Student: The target is the hydrogenase maturation factor HypA from Thermodesulfobacteriota: MHELPVTEKILETALAHAEQHGLSRIHSITLKIGELTDLEDRWLNHYFDYLSKDTIAAGAHLVVIRVPIVLKCNVCQTRCETTKEKMADEKCPHCGAEQRFSILSGREYFIEEMAAK

The starting antibody Fv, with HC and LC each numbered sequentially, is: VH: EVQLQESGPSLVKPSQTLSLTCSVTGDPITSNSWSWIRKFPGNKLEYMGYILSRGRRYYHPSLKSRISITRDTSKNQHYLQLSSVTTEDTATYYCANFFLDYWGEGTLVTVSA VL: DIVLTQSPATLSVTPGDSVSLSCRASQSVEEFLHWYQQKSHESPRLLIKYATTRESGIPSRFSGSGSGTDFTLSINSVETEDFGMYFCQQDFDRPRTFGGGTKLEIK

Backbone model:
Amino acid sequence: MHELPVTEKILETALAHAEQHGLSRIHSITLKIGELTDLEDRWLNHYFDYLSKDTIAAGAHLVVIRVPIVLKCNVCQTRCETTKEKMADEKCPHCGAEQRFSILSGREYFIEEMAAK
Amino acid sequence: EVQLQESGPSLVKPSQTLSLTCSVTGDPITSNSWSWIRKFPGNKLEYMGYILSRGRRYYHPSLKSRISITRDTSKNQHYLQLSSVTTEDTATYYCANFFLDYWGEGTLVTVSA
Amino acid sequence: DIVLTQSPATLSVTPGDSVSLSCRASQSVEEFLHWYQQKSHESPRLLIKYATTRESGIPSRFSGSGSGTDFTLSINSVETEDFGMYFCQQDFDRPRTFGGGTKLEIK
Repeated sequence: MHELPVTEKILETALAHAEQHGLSRIHSITLKIGELTDLEDRWLNHYFDYLSKDTIAAGAHLVVIRVPIVLKCNVCQTRCETTKEKMADEKCPHCGAEQRFSILSGREYFIEEMAAK
Repeated sequence: EVQLQESGPSLVKPSQTLSLTCSVTGDPITSNSWSWIRKFPGNKLEYMGYILSRGRRYYHPSLKSRISITRDTSKNQHYLQLSSVTTEDTATYYCANFFLDYWGEGTLVTVSA
Repeated sequence: DIVLTQSPATLSVTPGDSVSLSCRASQSVEEFLHWYQQKSHESPRLLIKYATTRESGIPSRFSGSGSGTDFTLSINSVETEDFGMYFCQQDFDRPRTFGGGTKLEIK
């Protein structure tokens, strides 16, 4: 399950930041999660809560913001938003080109902000 | 294919430290998180603890004062140390991944005077 | 600690019988309940994960049901290779705990 390494990275990043800044409690962590990552909220939430219990992040709320898949047509440079389900069959809305896309967003995940004291 | 193999002594005297090695083949040890479990006589299973891929550890509260889980990435091994053993620590010891879907073969350790 | 209580302790059946094994948690573990088989001289083998999801390579005669506190492992038409110990295990909360097991034996 690939959510575990991701939740571990999120937790360790948040704890390292808290240590560096002398923080004593983490209340929430806002995450941007790309739709191409195949990361599921229920697994992220569960394993984050599971791993964080003995840390200053115990009980912290994860706020998950989904980042849509954005493609760029390599023929005409038009950008279009798509879904995982439609991506294989996507046609450029401007020129009709098929299978000629670059992925601009949707692969990434990161901490956007953290509420801590 | 990931494979796990426990190794170490089969007999340990009371008050000594039990030291076991889990050798991992098929993937780097840093690509996963790893567990230790033991099975007592009478078929009772106890989860002992884990080490995560980034090195954070967890130990069962009843063992916290006596247990250490460590790893050596250059040897692709992780280790269990259990100090101050008694006959009640007699069990078959298993290493596994974090999710407990891959287990080693297990090694019987008897604690006896 | 979350206590998992398995019943019956022993279940004696003839190959071809269909059986149900029970696991009850002392508090809700939601769907975070897993089933293992352990035959003599072998390591535990994951059968069902997250209460209902069959692990890859596990025969379709094995199925899991339940959520919260009451869980069932069903074996439809027991085969001779199915005899052995069955354990439930939760990872809803730390420490992870196992049930006491059900022994499935030939009648």

Tutor: Every structure and every effect on binding here is a computed prediction, not a measurement.

Student: The first candidate is LC R94P. What does that arginine touch?

Tutor: It packs against target Tyr50, hydrogen-bonds to its backbone and forms a salt bridge with target Asp54. Predicted binding is essentially unchanged. Proline loses both polar links but rests against target Tyr50 and Lys53, and its rigid ring may compensate by steadying the loop.

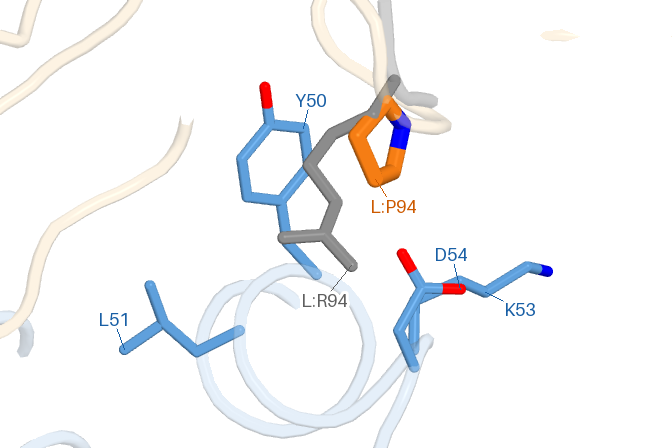
LC R94P near target Tyr50, Lys53 and Asp54, with the old side chain gray, the new one orange and target residues blue. Throughout, dashed lines are the polar contacts of just the one model drawn; the text counts only contacts that most of the models share.

Student: What about HC Y50F?

Tutor: HC Tyr50, in CDR-H2, lies against target Tyr50 and Leu51. The prediction comes out level. Phenylalanine keeps both contacts and HC Tyr58 now reaches target Leu51, so the hydroxyl seems dispensable.

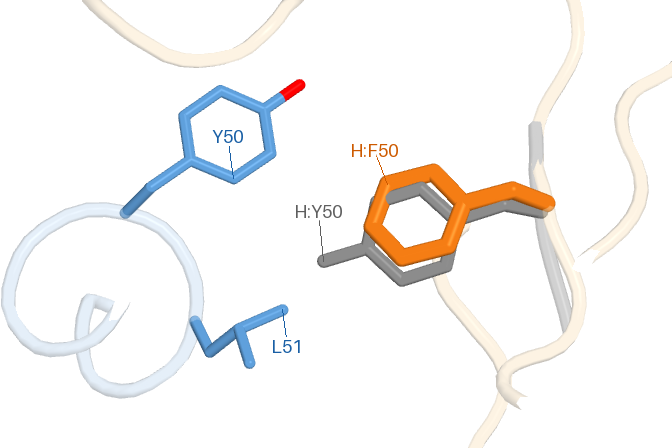
HC Y50F beside target Tyr50 and Leu51.

Student: And LC F92I?

Tutor: LC Phe92 only grazes target His46 and Tyr50. Again there is no clear predicted change. Isoleucine is just as peripheral, so the ring probably contributes little directly.

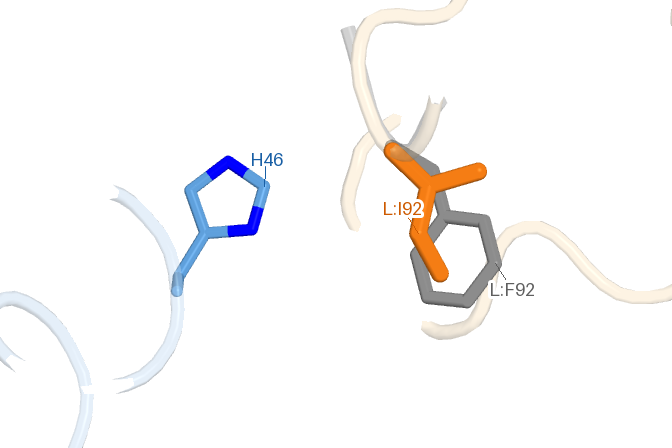
LC F92I near target His46.

Student: How does HC D101E/LC F92Y fare?

Tutor: HC Asp101 has no consistent contact with the target, and LC Phe92 is that same marginal ring. The pair gives a predicted gain and becomes the incumbent. Glutamate still makes no lasting contact and tyrosine only brushes the same residues, so the contacts don't explain it, and neither mutation can be credited alone.

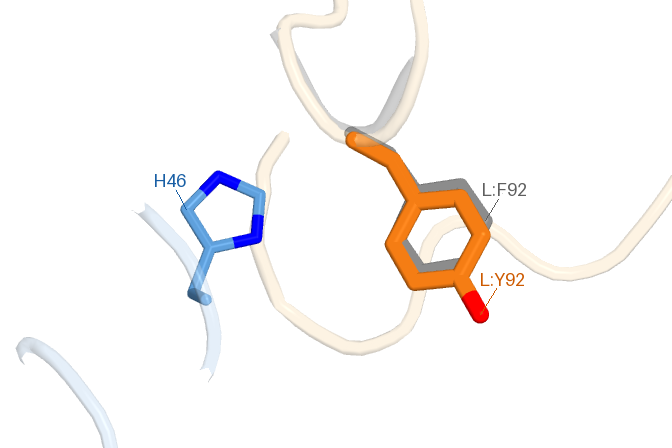
LC F92Y near target His46.

Student: Next is HC S53K.

Tutor: The hydroxyl of HC Ser53 hydrogen-bonds to target Glu8. The result is a predicted loss. Lysine might seem a natural partner for glutamate, but it settles against target Pro5, apparently giving up the hydrogen bond without gaining a salt bridge.

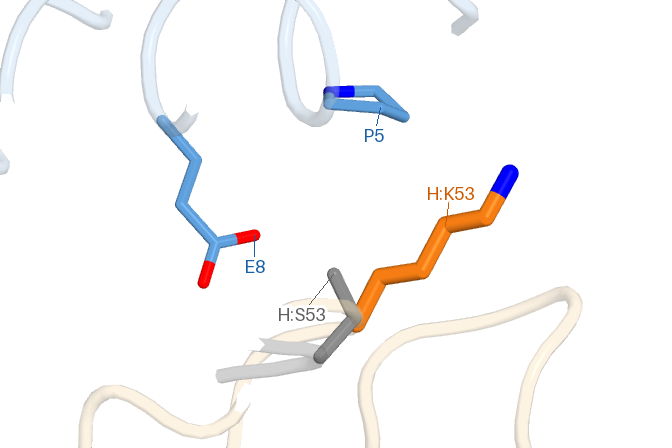
HC S53K with target Pro5 and Glu8.

Student: What happens with LC R94G?

Tutor: This removes the arginine that engages target Tyr50 and Asp54, and brings a predicted loss. Glycine hardly reaches target Tyr50, and the salt bridge from HC Arg56 to target Glu12 also goes. Unlike proline, glycine offers neither packing nor rigidity, which may explain the difference.

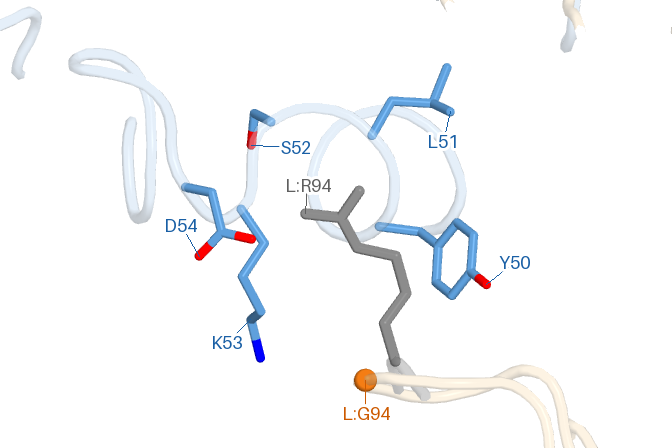
LC R94G beside the target stretch from Tyr50 to Asp54.

Student: And HC Y50F/S53R?

Tutor: The tyrosine sits on target Tyr50 and Leu51, and the serine bonds to target Glu8. Together the mutations give a predicted loss. Phenylalanine retains only Leu51, arginine turns to target Pro5, and HC Arg54 lets go of Glu8, although HC Ser33 picks it up. The disturbed hold on Glu8 is a plausible cause, but this candidate can't separate the mutations.

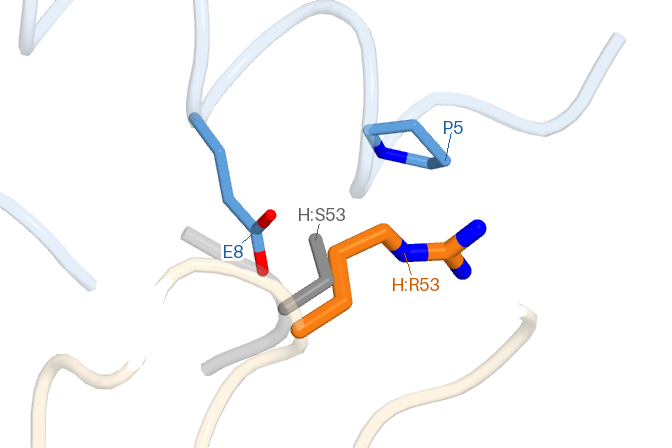
HC S53R with target Pro5 and Glu8.

Student: What does LC R94I do?

Tutor: It replaces the arginine's links to target Tyr50 and Asp54, and a predicted loss follows. Isoleucine packs on target Tyr50 and Lys53, as proline does, while HC Arg54 takes over target Glu12 from HC Arg56. Packing alone seems insufficient here without arginine's polar bonds or proline's constraint.

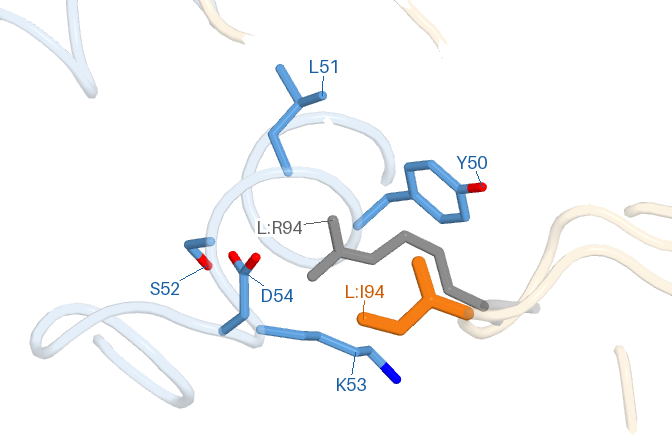
LC R94I beside target residues Tyr50 through Asp54.

Student: How about HC Y50D?

Tutor: That takes away the ring lying on target Tyr50 and Leu51, yet the prediction holds steady and the incumbent stays. Aspartate makes only glancing contact with target Tyr50, but HC Tyr58 packs on Leu51 and hydrogen-bonds to its backbone, perhaps covering for the ring.

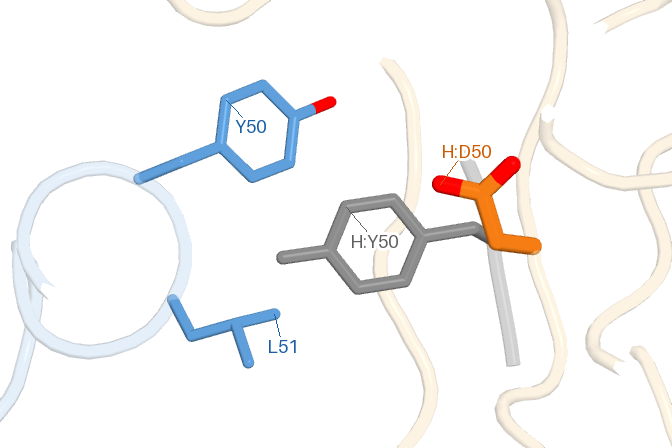
HC Y50D near target Tyr50 and Leu51.

Student: Then comes HC S53G/F98Y.

Tutor: HC Ser53 bonds to target Glu8, while HC Phe98, in CDR-H3, nestles against target Leu4, Tyr47 and Tyr50. The predicted loss is large, and the complex can no longer be modelled reliably. Deleting one hydroxyl may cost a bond, and adding another may crowd a hydrophobic patch. Either or both could be responsible.

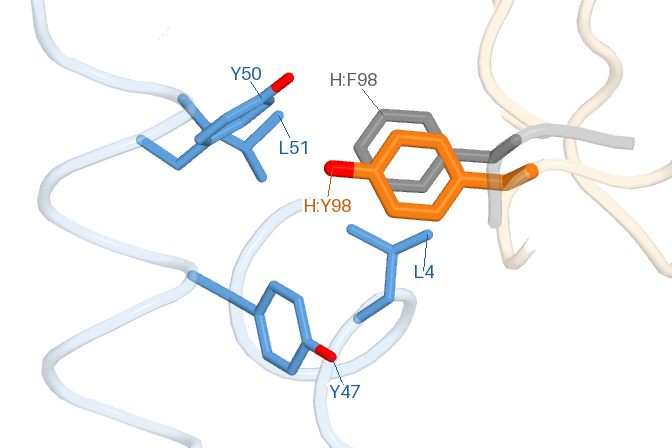
HC F98Y with target Leu4, Tyr47, Tyr50 and Leu51.

Student: What about HC R54L?

Tutor: HC Arg54 lies along target Glu8, Lys9 and Glu12, bonding to Glu8 through its backbone, with its positive charge near Lys9. Here there is a predicted gain, making this the incumbent. Leucine preserves the packing and the backbone bond, probably while relieving repulsion. That charge also moves away in some candidates that don't improve, so leucine's fit against the helix may matter too.

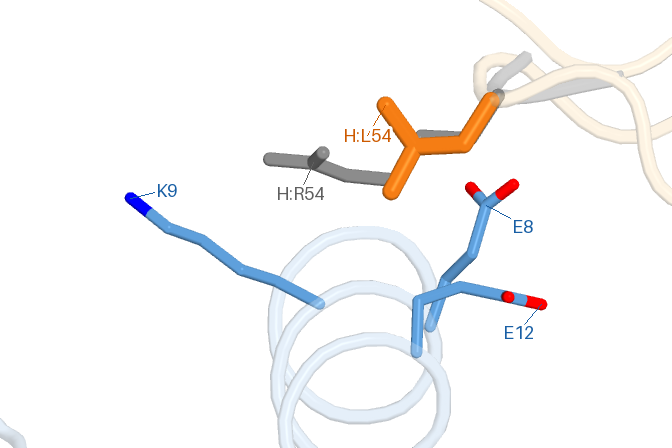
HC R54L against target Glu8, Lys9 and Glu12.

Student: And HC R56D/F99S?

Tutor: HC Arg56 pairs with target Glu12, and HC Phe99 covers target Met1, Leu4 and Tyr47. This is a large predicted loss, with no trustworthy placement of the antibody. Aspartate would face a like charge and serine would leave hydrophobic surface uncovered, though their shares are unknown.

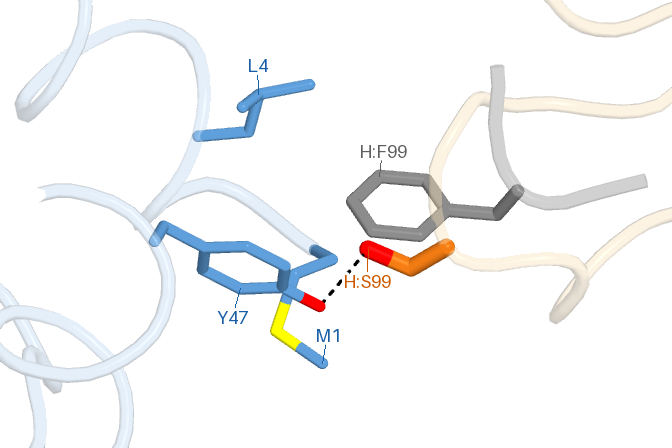
HC F99S with target Met1, Leu4 and Tyr47.

Student: How does HC R56K/LC E31K compare?

Tutor: Both original residues form salt bridges, HC Arg56 with target Glu12 and LC Glu31 with target Arg42. The candidate shows a large predicted loss, and its binding arrangement is uncertain. The charge reversal facing Arg42 is the likelier culprit, since HC R56K stays positive, but neither mutation appears alone.

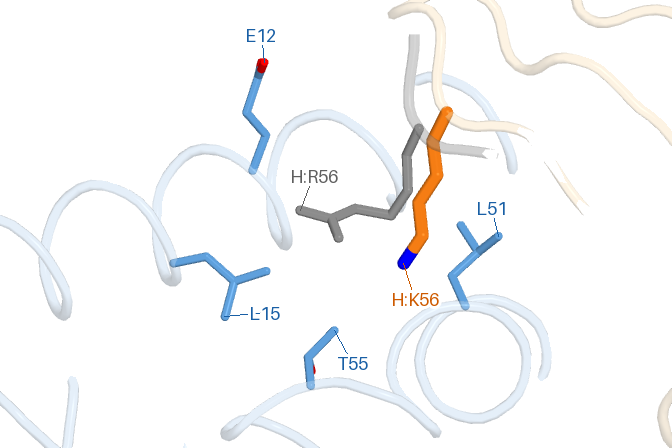
HC R56K near target Glu12, Leu15, Leu51 and Thr55.

Student: What follows from LC R96A?

Tutor: LC Arg96, in CDR-L3, hydrogen-bonds to target Tyr50. Trimming it yields a predicted gain and a new incumbent. Alanine scarcely meets that tyrosine, but LC Asp91 now packs against it. Perhaps accommodating a bulky, charged side chain costs more than its hydrogen bond returns.

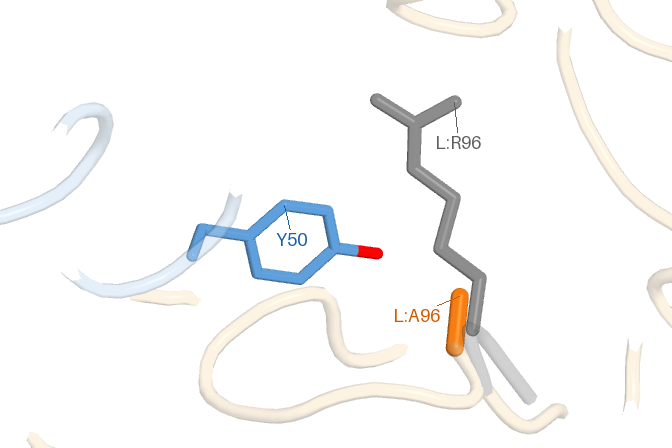
LC R96A near target Tyr50.

Student: And HC S53R by itself?

Tutor: The serine holds target Glu8 through both side chain and backbone. The prediction is about even, so the incumbent stands. Arginine contacts target Pro5, keeps the backbone bond and this time forms a salt bridge with Glu8. That likely replaces the hydroxyl's bond, although the surrounding sequence also differs from the earlier candidates.

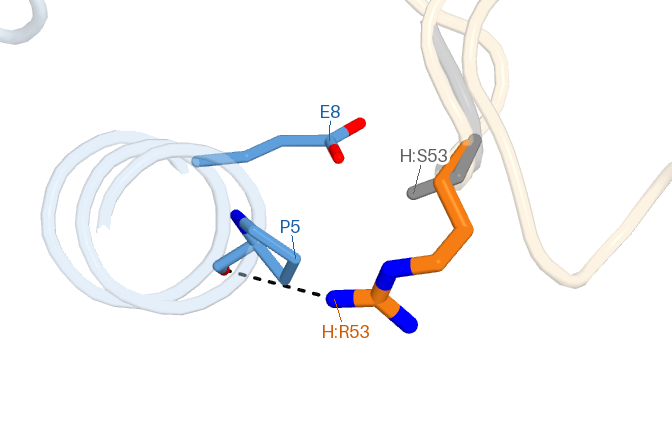
HC S53R with target Pro5 and Glu8.

Student: What about HC L52I?

Tutor: HC Leu52 spans target Glu8 and Leu51. The swap produces a predicted loss. Isoleucine keeps Glu8 but misses Leu51, despite a new bond from HC Ser33 to Glu8. Branching closer to the backbone probably suits this space less well.

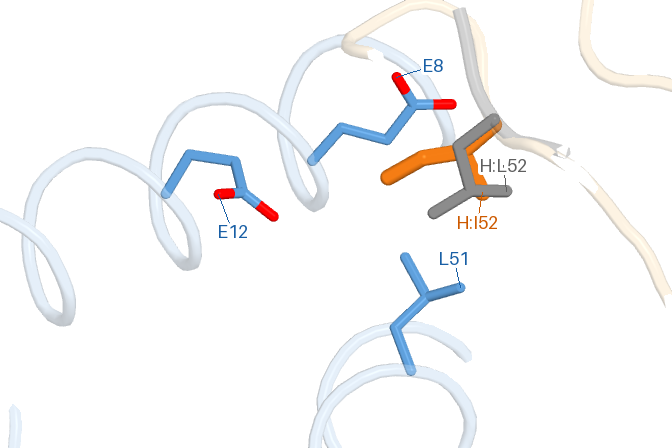
HC L52I with target Glu8, Glu12 and Leu51.

Student: Which design comes out best overall?

Tutor: The one carrying HC R54L/D101E and LC F92Y/R96A, a large predicted gain over the start, with a confidently modelled interface. Its sequence is: VH: EVQLQESGPSLVKPSQTLSLTCSVTGDPITSNSWSWIRKFPGNKLEYMGYILSLGRRYYHPSLKSRISITRDTSKNQHYLQLSSVTTEDTATYYCANFFLEYWGEGTLVTVSA VL: DIVLTQSPATLSVTPGDSVSLSCRASQSVEEFLHWYQQKSHESPRLLIKYATTRESGIPSRFSGSGSGTDFTLSINSVETEDFGMYFCQQDYDRPATFGGGTKLEIK

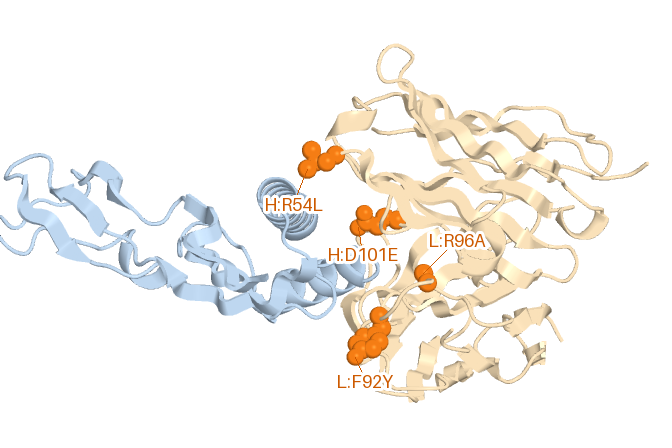
The final complex, with the target pale blue, the binder pale orange and side chains that differ from the start as orange spheres.

Student: So what does this target want from a binder?

Tutor: The predictions favor aromatic cover for its largely helical, hydrophobic face. HC Phe98 and Phe99 together cover target Met1, Leu4, Tyr47, Tyr50 and Leu51, while LC Phe32 and Tyr50 meet target Trp43. Around these sit matched charges: HC Arg56 with target Glu12, LC Glu31 with target Arg42, LC Asp93 with target Lys53, and LC Arg94 with target Asp54.

They also favor leucine at HC 52 and 54, a side chain at HC 53 that bonds to target Glu8, and a small residue at LC 96. HC 50 and LC 92 look tolerant. Avoid positive charge at HC 54, lysine at HC 53, isoleucine at HC 52, and glycine or isoleucine at LC 94. Altering the CDR-H3 phenylalanines or reversing the surrounding charges also looks risky, though that evidence comes only from paired mutations.